Antibody Fv variants against the protease Prp

The target is the ribosomal processing cysteine protease Prp from Bacillota.

Target sequence: MIKVSVSYRGSSILHLSITGHAMSAKRGQDLVCASVSSIATGALNALDRMVSKACDLTLVKGEDALIEIKVLENGNHDVQIILQTVLAQLETIENQYSKYIHIAKQEV

Starting Fv, with heavy and light chains each numbered sequentially: VH: EVQLVQSGAEVKKPGSSVKVSCKASGYPFRNFYIHWVRQAPGQGLEWIGEIDRLYGEENYNQKFKDRATLTVDKSTSTAYMELSSLRSEDTAVYYCARMPSVRRFRIADYIWGQGTLVTVSS VL: DIQMTQSPSSVSASVGDRVTITCKASQGISNDLAWYQQKPGKSPKLLIYAANILESGVPSRFSDSGSGTDFTLTISSLQPEDFATYFCQQHNNNPLTFGGGTKVEIK

Here is the predicted structure of the unmutated complex.
């Protein structure tokens, strides 16, 4: 199962991570894994290009891949637009494939 | 497994150029910066520059900017470093590497190529 | 350019010794420091980056301390495979720059 963790304060996302088998394709899960991998790596690339230095971005390749986005520049509007878009895309996948992906949200 | 495999040793004359290749295998090359670093015999490490395969961004150490050219070939997952107007002090082992950089995009699997000895002599 | 001054240039030590290597930056680099091990004829191997993140597969006897300008690599109990040259590298600003190296030799 792919696990998404989102930490926020008010309406602002401060941290987003994706773990599990998102970066390791499995038979019968290929569509969900491919979709989440595309969203995850695209999010890292967009944040790096458009709002460099505003976030700490981590990609771990391997059996249990991890992406992690930690917001450094609180109140950066462009960061929040990118992250809210990423979250909306992940929620769209979860709505149709909740057996394979779960999004946990927590206030901090 | 991820590997950076470099081209073989070269002997060059002063005033000529050398082009060192670095092939990435077992890993998507386009998602990462490739750095180039050299080490003269018995000396420390010197950063030449970096290239972003995905967006084509090149950053050079100003010391090398007029003589070094970094390129990538997307179809072969191969990065290249060309150094022109060679001098005897350019004799060194040249490495390609994925290493910590000023970018806040971190990849946990940092790795260095095996190195390419370039000897510049008359 | 940020100059990295590394000391000592060499250390003679025995297996089991605690070894400390220092690295000083010419200006503040926050926590953007990496440490490498290099054995003769081999490419450098990353040990630590961001001043406190141990690379996968690196033994826990390697640790780093410091921030800003002054950093220390510690090998808590030297092993036979640790005899090598160690380099620091800042990754705060371009050009990326390295310390001059510290050779750890058997006594």
């Amino acid at each position: 199962m792919i696990k998404v963790s989102v930490s926020y304060r008010g309406s602002s996302i401060l941290h987003l991570s994706i773990t599990g088998h998102a970066m390791s394709a499995k038979r019968g899960q290929d569509l969900v894994c491919a979709s989440v991998s595309s969203i995850a790596t695209g999010a890292l690339n967009a944040l790096d290009r458009m709002v460099s230095k505003a976030c700490d971005l981590t990609l771990v390749k391997g059996e249990d891949a991890l992406i992690e986005i930690k917001v450094l520049e609180n109140g950066n509007h462009d960061v929040q637009i990118i992250l809210q878009t990423v979250l909306a895309q992940l929620e769209t996948i979860e709505n149709q494939y909740s057996k394979y992906i779960h999004i946990a949200k927590q206030e901090v | 497994e991820v590997q950076l495999v470099q081209s073989g040793a070269e002997v060059k004359k002063p005033g000529s150029s050398v082009k060192v290749s670095c092939k990435a295998s077992g890993y998507p090359f386009r998602n990462f910066y490739i750095h180039w670093v050299r080490q003269a015999p018995g000396q420390g490490l010197e950063w030449i520059g970096e290239i972003d395969r995905l967006y084509g961004e090149e950053n050079y150490n100003q010391k090398f900017k007029d003589r070094a050219t970094l390129t990538v070939d997307k179809s072969t997952s191969t990065a290249y470093m060309e150094l022109s107007s060679l001098r005897s002090e350019d004799t060194a082992v040249y490495y390609c590497a994925r290493m910590p950089s000023v970018r806040r995009f971190r990849i946990a699997d940092y790795i260095w190529g095996q190195g390419t000895l370039v000897t510049v002599s008359s | 350019d940020i100059q990295m001054t590394q000391s000592p240039s060499s250390v003679s030590a025995s297996v089991g010794d605690r070894v400390t290597i220092t690295c000083k930056a010419s200006q503040g680099i926050s926590n953007d420091l990496a440490w490498y091990q290099q054995k003769p004829g081999k490419s450098p191997k990353l040990l630590i980056y961001a001043a406190n993140i141990l690379e996968s597969g690196v033994p826990s006897r390697f640790s780093d301390s410091g921030s800003g300008t002054d950093f220390t690599l510690t090998i808590s109990s030297l092993q036979p495979e640790d005899f090598a040259t160690y380099f620091c590298q800042q990754h705060n600003n371009n050009p990326l720059t390295f310390g001059g190296g510290t050779k750890v030799e058997i006594k």

All structures and binding effects described here are predicted, not measured.

1. What does heavy R104D do to the starting design, our first reference? This CDR-H3 arginine lies against target K53, D56 and L72, forms a salt bridge with D56, and shares a backbone hydrogen bond with L57. Computed binding goes down. The variant cannot be placed reliably, but an acid facing target D56 would plausibly turn attraction into repulsion.

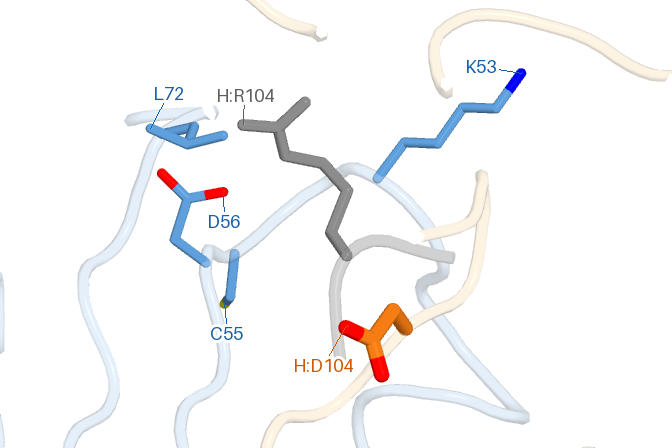
Heavy R104D overlaid on the reference pose, with the old side chain gray, the new one orange, and target K53, C55, D56 and L72 blue. In every panel, a dashed line is a polar contact in that particular model; the text counts only contacts that most of the models share.

2. Does heavy Y27W matter, at a CDR-H1 position with no persistent target contact? Predicted binding is essentially unchanged, and the reference stays. The variant's pose is uncertain, so what the larger ring touches is unknown.

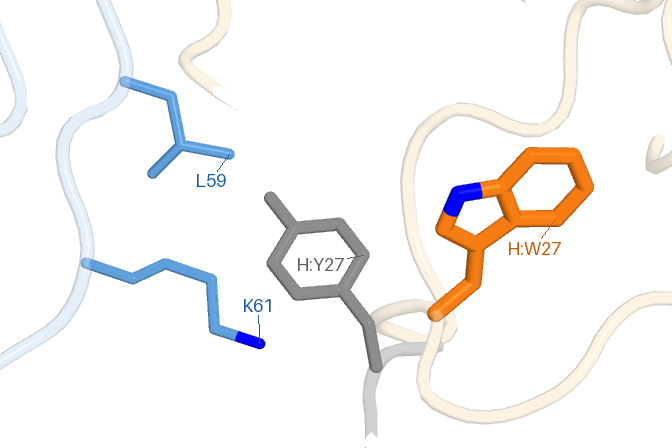
Heavy Y27W with target L59 and K61.

3. What about heavy R30I, where the CDR-H1 arginine also lacks a stable partner? Predicted binding is greatly improved, and this design becomes the reference. The isoleucine settles against target T41 and L59, while the backbones of heavy G26 and N31 gain hydrogen bonds to target K61 and N45, respectively. A branched hydrophobic side chain probably suits this largely nonpolar patch and helps seat the loop.

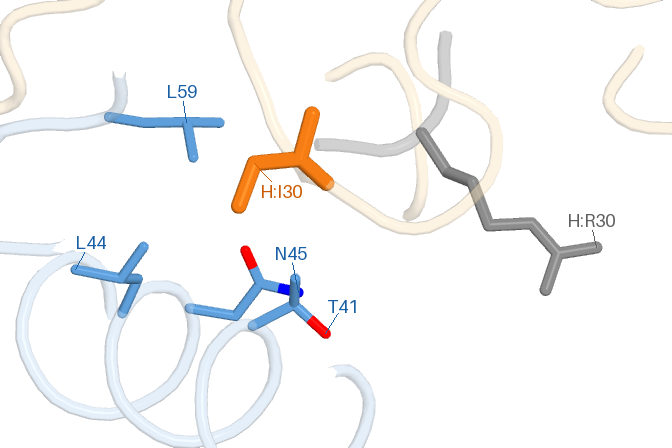
Heavy R30I, with the old binder overlaid on the new pose, beside target T41, L44, N45 and L59.

4. How does heavy A108N fare? The alanine touches target V60 and bonds backbone to backbone with L59. The substitution is expected to help and is carried forward. Asparagine keeps those contacts and adds a hydrogen bond to the backbone of target K61. That lysine loses its bond to heavy G26 but gains a salt bridge with heavy D109, so the benefit may extend beyond the new amide.

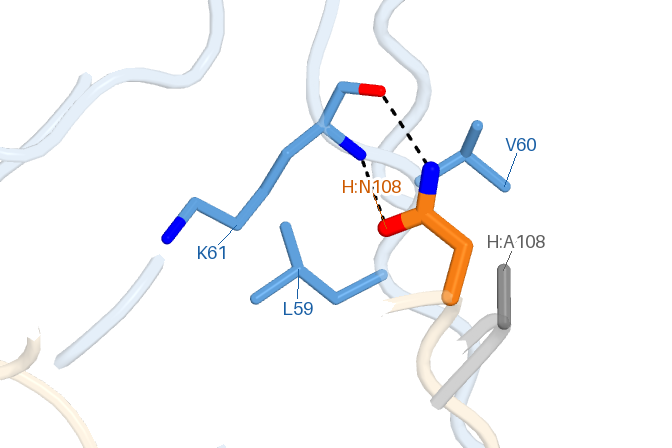
Heavy A108N with target L59, V60 and K61.

5. What follows from heavy D109R, which replaces the aspartate now paired with target K61? Predicted binding is reduced. The arginine finds no lasting contact, probably because it faces another positive charge. Heavy F29 also loses its backbone bond to target N45, and heavy R103 its bonds to target D48.

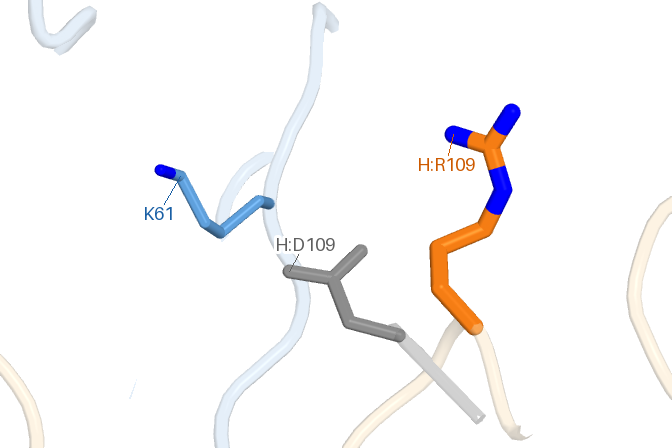
Heavy D109R with target K61.

6. What is the effect of heavy R103Q? The arginine forms a salt bridge with target D48 and hydrogen-bonds to its backbone. The change is computed to be unfavorable. Glutamine only grazes target D48, suggesting that a shorter, neutral side chain lacks the reach and charge to hold it.

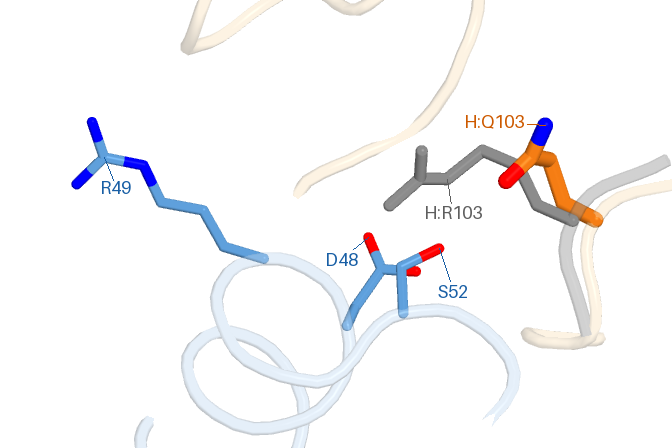
Heavy R103Q with target D48, R49 and S52.

7. Does heavy R106K make a difference? In the current reference, the arginine's backbone pairs with those of target L57 and L59. Computed binding stays about level, so arginine remains. Lysine makes the same hydrogen bonds, as one might expect when pairing with a target strand relies on the main chain.

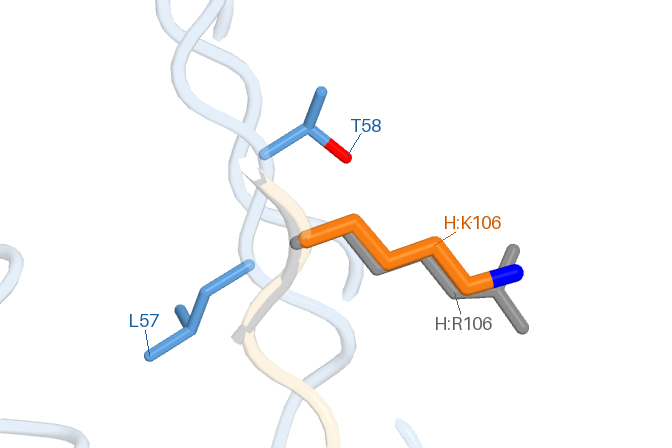
Heavy R106K with target L57 and T58.

8. What happens with heavy D109E, which lengthens the acid paired with target K61? Predicted binding is much the same, and the reference keeps aspartate. Glutamate preserves both the packing and the salt bridge, so charge seems to matter more here than exact length.

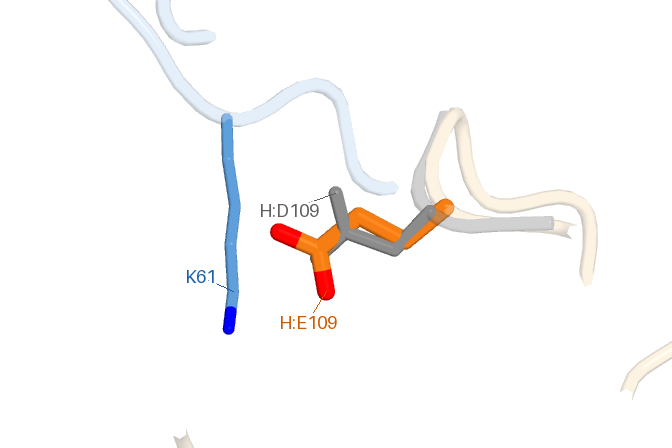
Heavy D109E with target K61.

9. How does heavy P28D compare, given that this CDR-H1 proline has no regular contact with the target? Computed binding goes up, making this the new reference. The aspartate forms a salt bridge with target K61, which heavy D109 already engages. More negative charge around that lysine is the likely benefit, although removing proline may also relax the loop.

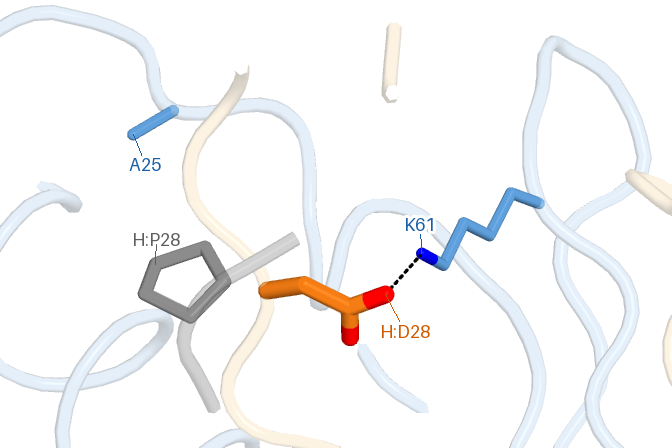
Heavy P28D with target A25 and K61.

10. What does heavy L54W/F105I/R106K do? Heavy L54, in CDR-H2, only brushes target N45; heavy F105 rests on target L44, D48 and L57; and heavy R106 pairs with the target backbone at L57 and L59. The combination is computed to be favorable and becomes the reference. Tryptophan packs against target N45, isoleucine keeps the phenylalanine's partners, and lysine retains the backbone pairing while forming a salt bridge with target D56. Heavy Y55 gains a hydrogen bond to target R49, while heavy R104 stops packing against target D56 and heavy N108 loses its backbone bond to target L59. Fuller packing may contribute, but no single substitution can be credited, and heavy R106K alone made little difference earlier.

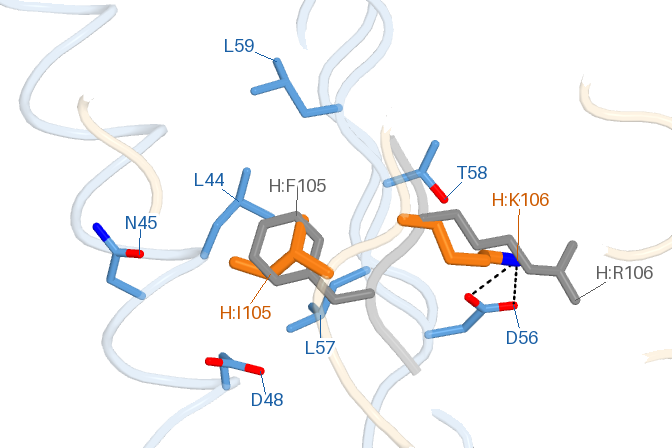
Heavy F105I/R106K with target L44, N45, D48 and D56 through L59.

11. What comes of heavy I105R, where isoleucine sits against target L44, D48 and L57? The substitution is expected to hurt badly. Arginine makes a salt bridge with target D48 and still touches L57, but loses L44. Heavy N108 regains its backbone bond to target L59 and touches K61. These gains apparently cannot repay the cost of putting a charge into a partly hydrophobic site.

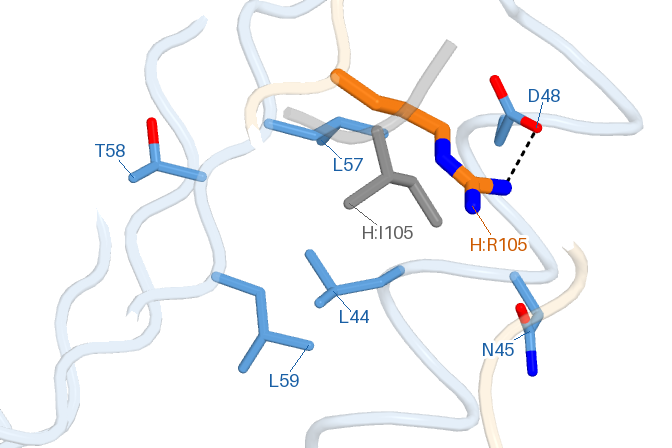
Heavy I105R with target L44, N45, D48 and L57 through L59.

12. How does heavy I105L/K106R/N108Y perform? Heavy I105 contacts target L44, D48 and L57; heavy K106 engages target D56 and the strand backbone; and heavy N108 touches target V60 and bonds to the K61 backbone. Predicted binding is reduced. Leucine keeps the same partners, arginine keeps only the backbone pairing, and tyrosine lies against target L59 and V60 without bonding to K61. Heavy Y55 loses its hydrogen bond to target R49, and heavy D109 its packing against target K61. The lost polar contacts may explain the decline, but the substitutions' effects cannot be separated.

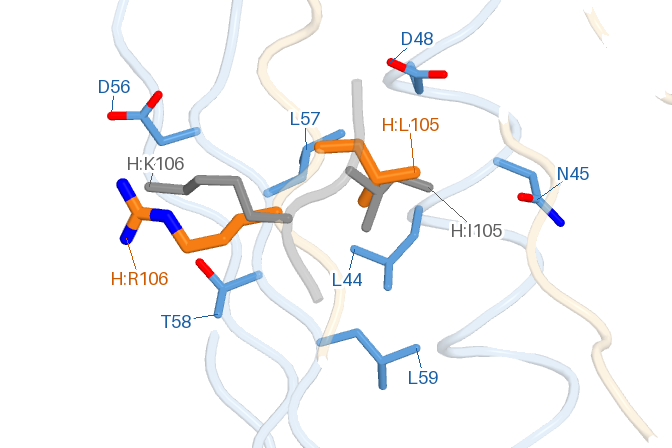
Heavy I105L/K106R with target L44, N45, D48 and D56 through L59.

13. What if heavy D109N turns the acid paired with target K61 into an amide? Computed binding goes down. Asparagine scarcely contacts the lysine, and although heavy R98 no longer sits near that like charge, the relief seems too small to offset the lost salt bridge. Together with designs 5 and 8, this points to a preference for negative charge.

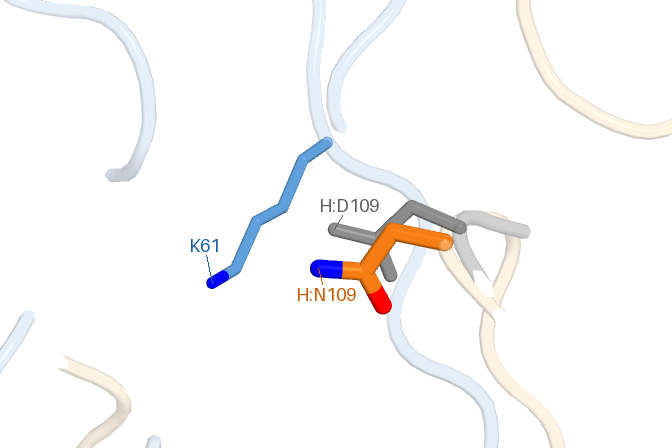
Heavy D109N with target K61.

14. What results from heavy I30M/Y55I/R104Q? Heavy I30 packs against target T41, L44 and L59; heavy Y55 touches and hydrogen-bonds to target R49; and heavy R104 now forms a salt bridge with target D48. The set is computed to be strongly unfavorable. No dependable pose emerges, so contacts cannot explain the loss, and any of the substitutions could contribute.

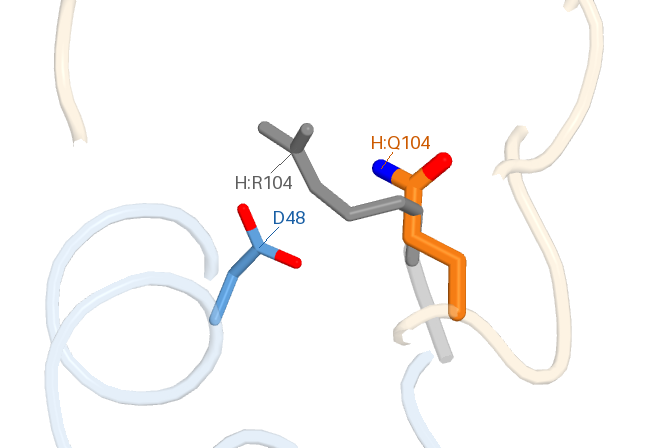
Heavy R104Q overlaid on the reference pose, with target D48.

15. Where does heavy N31P/R53P/I105L lead? The heavy N31 backbone bonds to target N45, heavy R53 has no consistent partner, and heavy I105 contacts target L44, D48 and L57. Computed binding goes down sharply. Heavy P31 touches target N45 without the hydrogen bond, heavy P53 remains unengaged, and heavy L105 retains only target L57. Target R49 loses its bond to heavy Y55 but pairs with heavy D52, and heavy I107 meets target L59. Proline's lack of a backbone NH and its rigidity may disturb the fit, though the cause is not isolated.

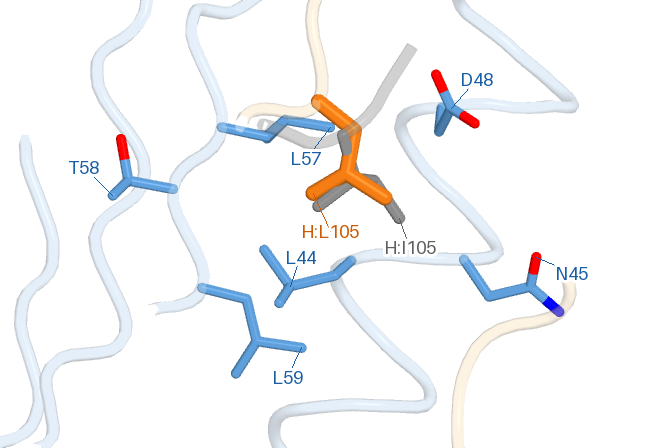
Heavy I105L with target L44, N45, D48 and L57 through L59.

16. How does heavy R104K fare, where arginine packs against target D48 and forms a salt bridge with it? Predicted binding is greatly reduced. Lysine makes only glancing contact with target L57. Positive charge alone appears insufficient; arginine's longer reach and broad, hydrogen-bonding guanidinium group probably matter.

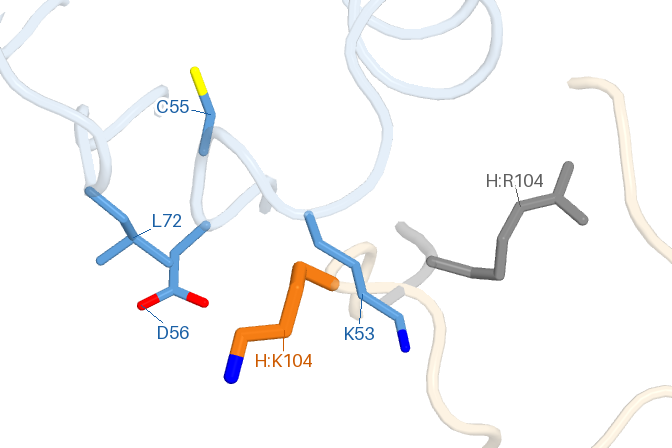
Heavy R104K, with the old binder overlaid on the new pose, beside target K53, C55, D56 and L72.

The best overall is design 10, which carries heavy P28D/R30I/L54W/F105I/R106K/A108N and has greatly improved predicted binding over the start.

Its sequence: VH: EVQLVQSGAEVKKPGSSVKVSCKASGYDFINFYIHWVRQAPGQGLEWIGEIDRWYGEENYNQKFKDRATLTVDKSTSTAYMELSSLRSEDTAVYYCARMPSVRRIKINDYIWGQGTLVTVSS VL: DIQMTQSPSSVSASVGDRVTITCKASQGISNDLAWYQQKPGKSPKLLIYAANILESGVPSRFSDSGSGTDFTLTISSLQPEDFATYFCQQHNNNPLTFGGGTKVEIK

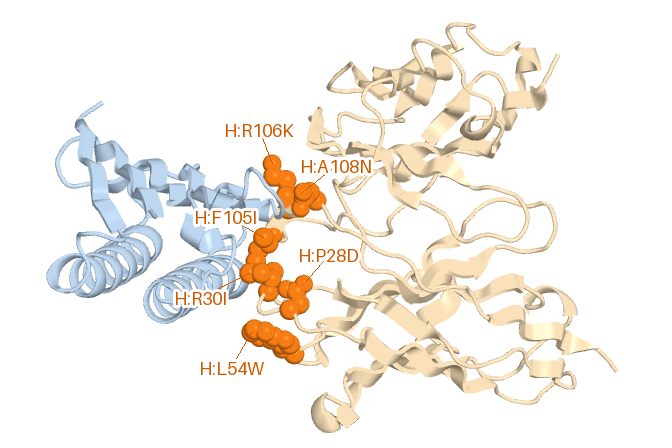
The final complex, with the target pale blue, the binder pale orange, and side chains that differ from the start as orange spheres.

Against Prp, the predictions favor a heavy-chain interface spanning the target helix from T41 to R49 and the strand from D56 to V60. Its nonpolar center suits hydrophobic side chains: isoleucine at heavy 30, which brings the standout computed gain, and isoleucine at heavy 105, where phenylalanine reaches the same partners. Heavy 106 pairs with the strand through its backbone and accepts lysine or arginine.

Around that center, the predictions favor complementary polar groups: aspartate at heavy 28 and either acid at heavy 109 for target K61, asparagine at heavy 108 for that lysine's backbone, and arginine at heavy 104 for target D48. Arginine is also preferred to glutamine at heavy 103, which ends up against target K53. Aromatic heavy W54 and Y55 cover target N45 and R49, though neither is tested alone, and the backbones of heavy F29 and N31 bond to target N45.

The changes to avoid, because they are expected to hurt, are arginine at heavy 30 or 105, loss of the negative charge at heavy 109, and replacement of heavy R104, even by lysine. Prolines at heavy 31 and 53 also deserve caution, although that evidence comes only from a combined design.